The target is a glyoxalase from Actinomycetes: MRIFRTYARVYATDLDAALSPLTALTGEPITTRFTMPNGLELATVGRILVVAGDERTLEPYRATSATLIVDDLDECQARLTRTGAEIVRGPQAAPTGRNLTARLPGGAQIEYVEWDEAQWERAGGRPAASNPS

The starting binder is a nanobody (VHH): EVQLVESGGGVVQPGGSLRLSCAASGFELISHNVYWYRQAAGIERELIASINLFDIIKYVKSVKGRFTISRDNSENTMYLQMNSLRAEDTGLYYCATGELIRGRGWEIKHWGQGTLVTVSS

The site spans target strands carrying R5, Y7, T31 to F34, T44, L49, I69, V113 and W115, a loop with P95 and T96, and a helix with E117, Q119, W120 and A123. Numbering runs sequentially along each chain, without an antibody scheme.

All structures and outcomes here are computed predictions, untested by experiment. The starting nanobody is the first lead, and it has no reliably modelled position on the target.

## Design 1: Y35F

Y35F removes a hydroxyl from binder CDR1, where the tyrosine has no assignable contacts. The binder with Y35F is predicted to underperform the current lead. Its placement is also uncertain, so contacts cannot explain the loss.

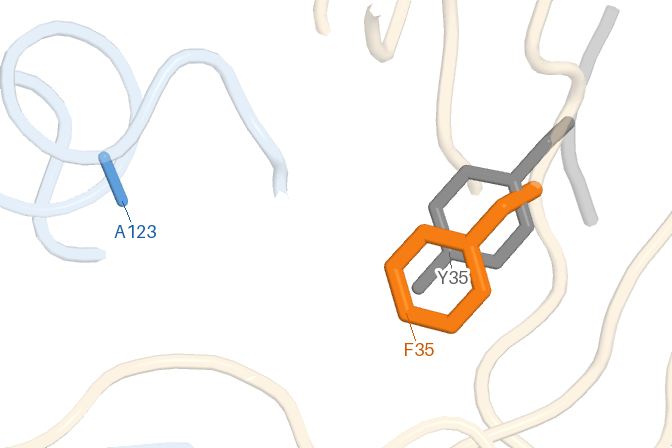
Y35F near target A123, with the old side chain gray, the new one orange and target residues blue. Throughout, dashed lines are the polar contacts of just the one model drawn; the description keeps to bonds found in a majority of the models.

## Design 2: I56V

I56V shortens a binder CDR2 side chain whose partners are likewise unknown. In predicted binding, the advantage goes to the current lead. The variant finds no settled position either, leaving the cause open.

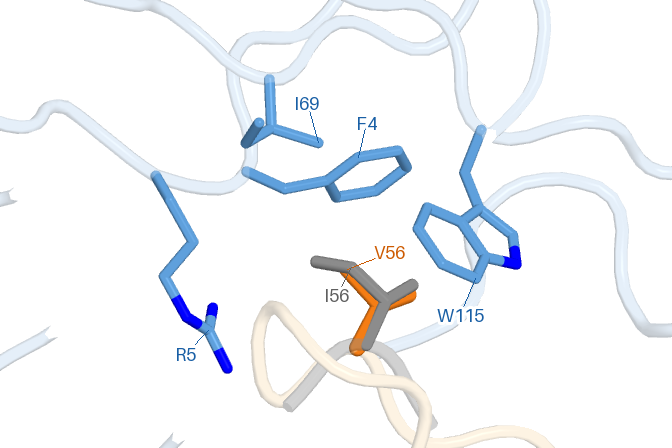
I56V with target F4, R5, I69 and W115.

## Design 3: L100F

L100F puts an aromatic ring in binder CDR3, replacing a leucine with no defined contacts. It is predicted to make the nanobody a tighter binder than the current lead. A credible complex now appears, with F100 against target A94 and P95. Aromatic rings stack well on proline, which may help anchor the loop. L100F is carried forward.

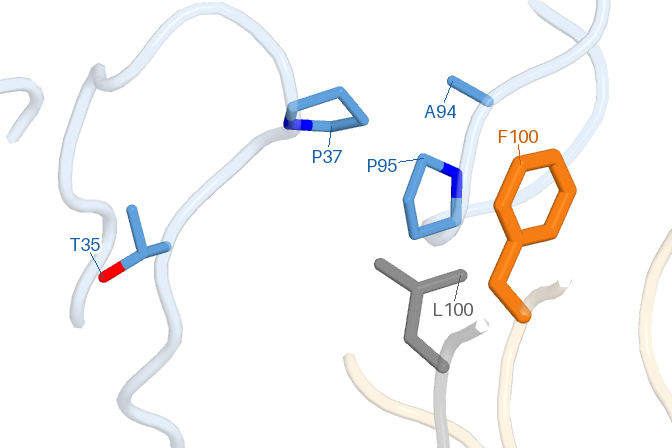
L100F with target T35, P37, A94 and P95.

## Design 4: F54N

F54N replaces a binder CDR2 ring nestled among target Y7, L49, I69, T96 and V113, while its backbone hydrogen-bonds to target R5 and Y7. Relative to the current lead, F54N is predicted to bind far worse. The complex loses its defined arrangement, presumably because a small polar amide cannot fill this largely hydrophobic pocket.

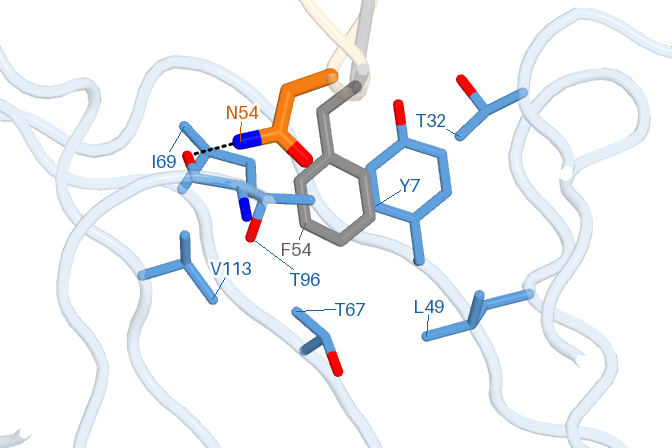
F54N with target Y7, L49, I69, T96 and V113.

## Design 5: I56D

I56D introduces a negative charge where binder I56 rests against target I69. Against the current lead, the variant is expected to bind far more weakly. It can no longer be placed reliably, and the cost of stripping water from a carboxylate beside a nonpolar residue is a plausible cause.

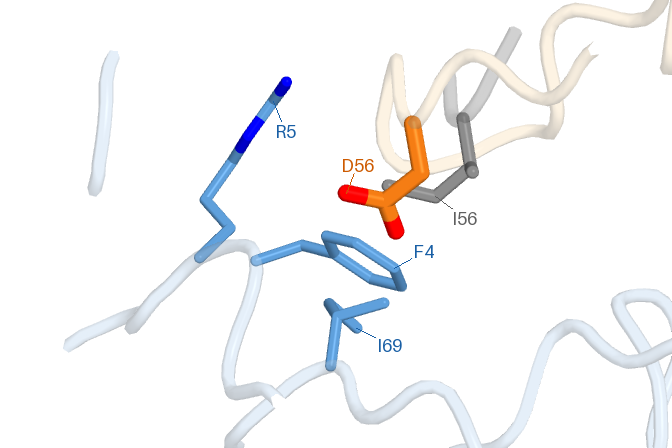
I56D with target F4, R5 and I69.

## Design 6: N33V

N33V changes a binder CDR1 asparagine that makes no consistent target contact. Applied to the current lead, it is predicted to yield a looser binder. The binding position becomes uncertain. No lost contact explains this, though the asparagine might support the shape of the binder's loops.

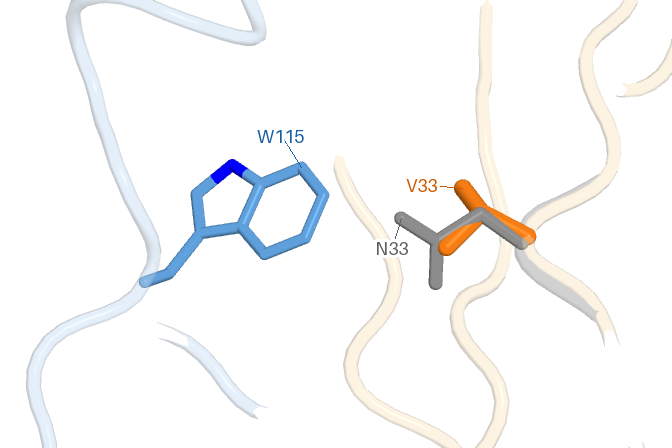
N33V, overlaid on the earlier design's pose, near target W115.

## Design 7: N52F

N52F swaps an amide for a ring in binder CDR2, where N52 lies against target W115. The binder with N52F is predicted to outbind the current lead by a wide margin.

F52 touches target W115 and also reaches Q119 and W120, probably giving the tryptophans a broader nonpolar partner. Its neighbors adjust. Binder F54 gains contact with target T44 and takes over from binder L53 in forming a backbone hydrogen bond to target T32. L53 also leaves target P95, and binder S31 trades contact with target F34 for a hydrogen bond to the target R33 backbone. The current lead becomes N52F+L100F.

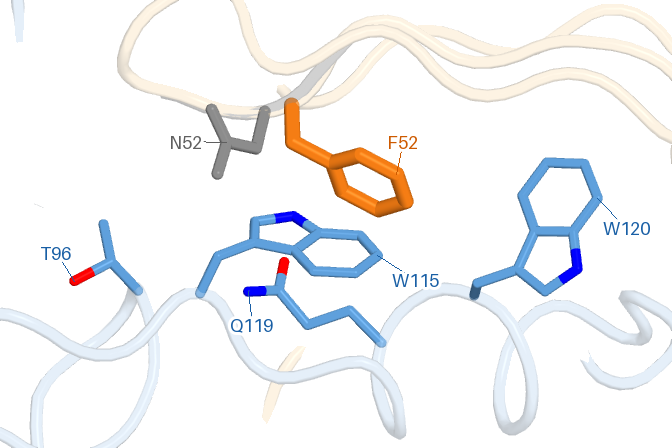
N52F with target T96, W115, Q119 and W120.

## Design 8: D55E

D55E lengthens an acidic binder CDR2 residue that hydrogen-bonds to target T31 and, through its backbone, to target R5. In predicted binding, it ties with the current lead. E55 keeps the backbone bond but simply rests against T31, suggesting that the side-chain bond is dispensable or offset by packing. The lead keeps D55.

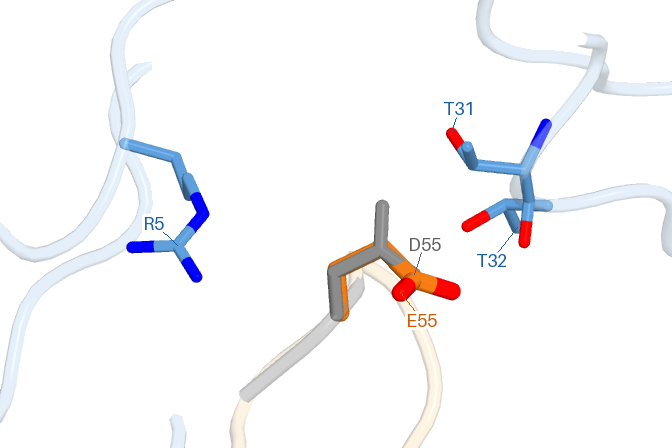
D55E with target R5, T31 and T32.

## Design 9: S50W

S50W greatly enlarges a binder CDR2 residue that sits against target W120. It is expected to make the nanobody a much looser binder than the current lead. No dependable complex emerges, perhaps because an indole cannot fit where serine already meets the target helix.

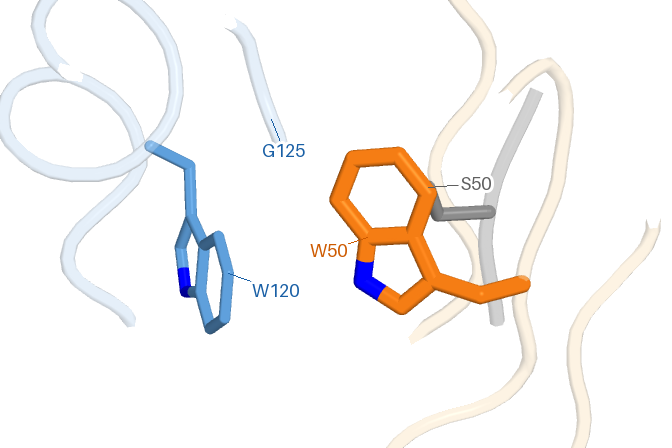
S50W with target W120 and G125.

## Design 10: I56H

I56H places a polar ring where binder I56 now touches target F4, R5 and W115. Relative to the current lead, I56H is predicted to bind better.

H56 stays against W115 and hydrogen-bonds to target E117, so it seems to suit a border between aromatic and acidic surfaces. Binder L53 regains target P95, while binder S31, L47 and F52 lose their respective contacts with target R33, G124 and W115. The current lead becomes N52F+I56H+L100F.

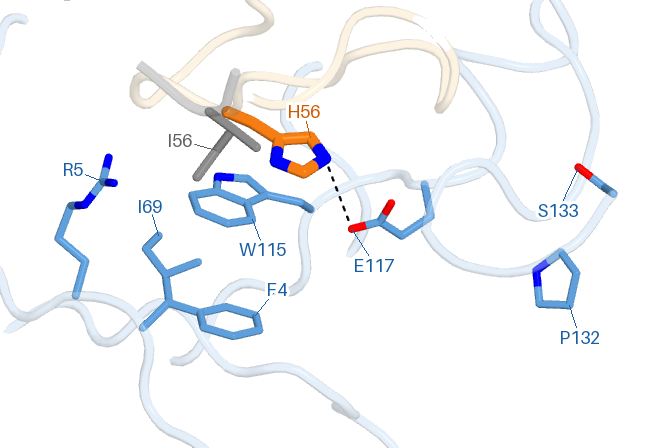
I56H with target F4, R5, I69, W115 and E117.

## Design 11: F52S

F52S removes the binder ring that lies along target Q119 and W120. Set against the current lead, the variant is computed to bind far more weakly. Its position on the target is unresolved, and serine is probably too small to cover this part of the helix.

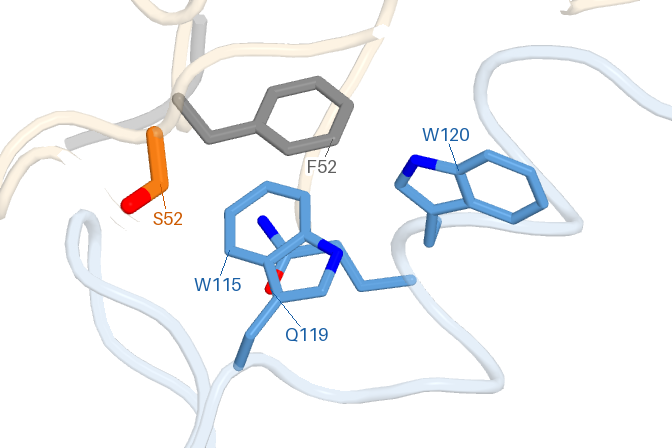
F52S with target W115, Q119 and W120.

## Design 12: H56L

H56L puts an aliphatic side chain where binder H56 meets target W115 and bonds to E117. Applied to the current lead, it is predicted to yield a looser binder.

L56 touches target F4, R5 and W115, as isoleucine did, but cannot bond to E117. Among other shifts, binder D55 loses its bond to target T31, and binder I57 gains a backbone bond with target S133. The result supports the idea that histidine's polar contact is worth more here than extra nonpolar packing.

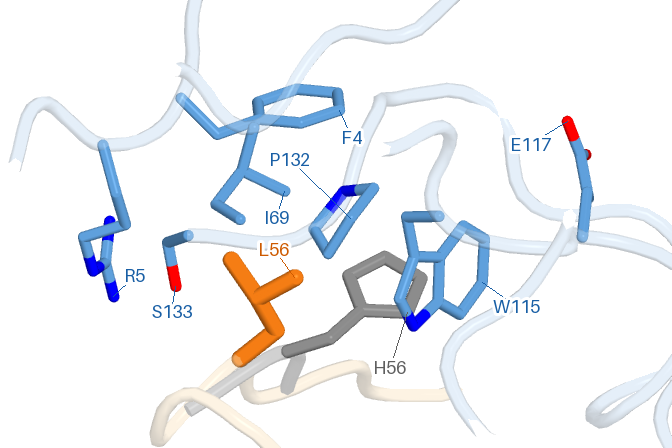
H56L with target F4, R5, W115, E117 and S133.

## Design 13: F52N

F52N restores the starting asparagine in place of the binder ring that contacts target Q119 and W120. The binder with F52N is predicted to fall far short of the current lead. It has no well-defined placement even with H56 and F100 present, which again suggests that the interface depends on a large nonpolar group at binder position 52.

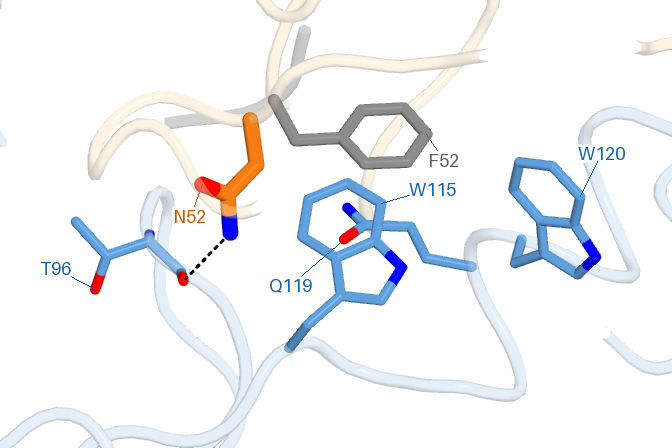
F52N with target T96, W115, Q119 and W120.

## Design 14: F54W

F54W enlarges the binder ring enclosed by target Y7, T32, T44, L49, I69, T96 and V113. The predicted binding advantage lies with the current lead.

W54 stays in the pocket and adds a hydrogen bond to the target T96 backbone, but loses target T32 and V113. Binder H56 also loses its bond to target E117, and binder L53 and W106 part from target P95 and Q119, respectively. The larger ring seems to fit only by disturbing its surroundings.

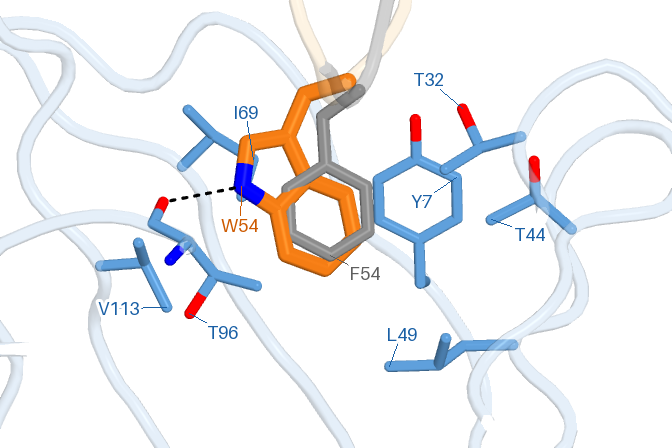
F54W with target Y7, T32, T44, L49, I69, T96 and V113.

## Design 15: S50D

S50D adds a charge where binder S50 meets target W120. It is predicted to make binding much looser than in the current lead. D50 still touches W120, and binder L47 gains target G124, but binder H56 loses target E117 and binder L53 loses target P95. A partly buried carboxylate is probably costly. Together with S50W, this suggests a position for something small and neutral.

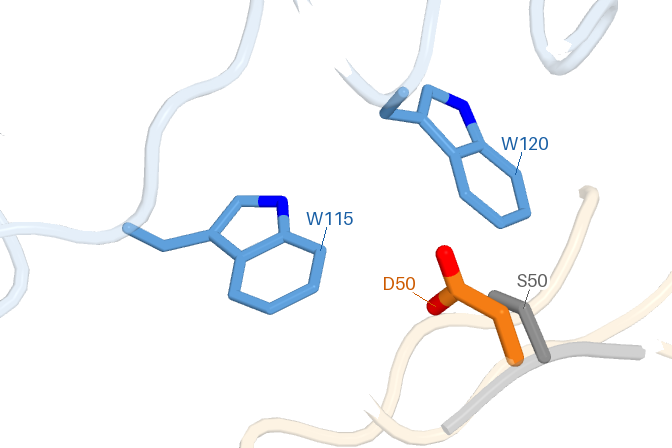
S50D with target W115 and W120.

## Design 16: Y35D

Y35D puts a short acid in place of the binder tyrosine that now rests on target A123. Relative to the current lead, Y35D is expected to bind worse.

D35 hydrogen-bonds to target Q119, and the nanobody shifts. New contacts form, including a bond from binder S50 to target W120, but binder N33 loses its bond to Q119 and binder Y37 its bond to the A123 backbone. The gains apparently do not repay the losses. Y35F also fared worse, on an earlier lead, so both ring and hydroxyl may matter.

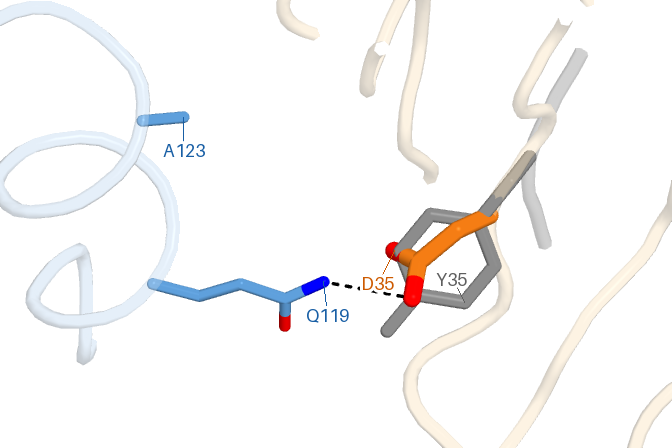
Y35D with target Q119 and A123.

## Design 17: F100M

F100M puts a flexible chain where the binder's ring contacts target F34 and P95. Compared with the current lead, the variant is computed to bind more weakly. M100 keeps P95 but misses F34, and binder F54 loses target I69. New backbone bonds elsewhere, to target W115 and A129, do not appear to compensate. A flat ring probably suits this patch better than either methionine or the original leucine.

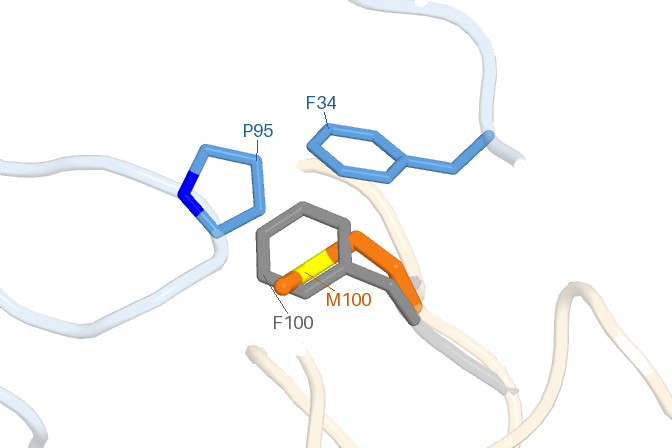
F100M with target F34 and P95.

## The resulting binder

The best design overall is N52F+I56H+L100F, predicted to bind far better than the start and with a confidently modelled interface: EVQLVESGGGVVQPGGSLRLSCAASGFELISHNVYWYRQAAGIERELIASIFLFDHIKYVKSVKGRFTISRDNSENTMYLQMNSLRAEDTGLYYCATGEFIRGRGWEIKHWGQGTLVTVSS

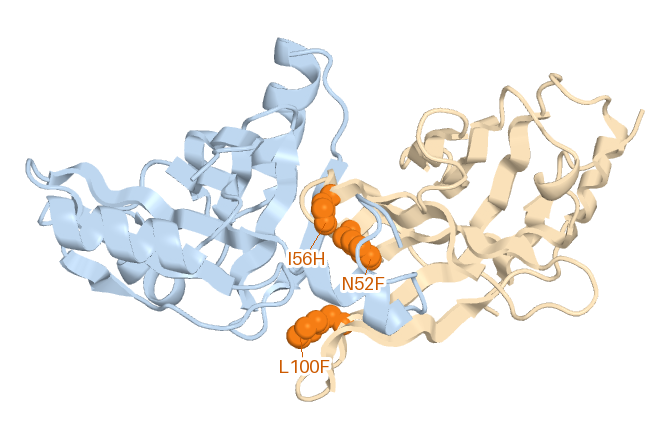
The final complex, with the target pale blue, the binder pale orange and the side chains that differ from the start as orange spheres.

## What this target wants

The predictions favor an interface centered on binder CDR2. Phenylalanine at position 54 fills the pocket around target Y7, L49, I69 and V113, and phenylalanine at 52 covers target Q119 and W120. Histidine at 56 combines packing against target W115 with a hydrogen bond to E117, which also forms a salt bridge with binder K58. Binder position 50 does best with a small, neutral serine, while 55 accepts either acidic residue.

Around this core, the predictions favor an aromatic ring at binder position 100, which joins binder L53 and W106 at target F34 and P95. They also favor keeping binder N33 and Y35 against the target helix.

The substitutions to avoid, on this evidence, are bulk or negative charge at binder position 50, small polar residues at 52, a smaller polar or larger aromatic residue at 54, and acidic or purely aliphatic residues at 56. A new hydrogen bond is not enough to improve predicted binding when it displaces the contacts around it, as F54W and Y35D suggest.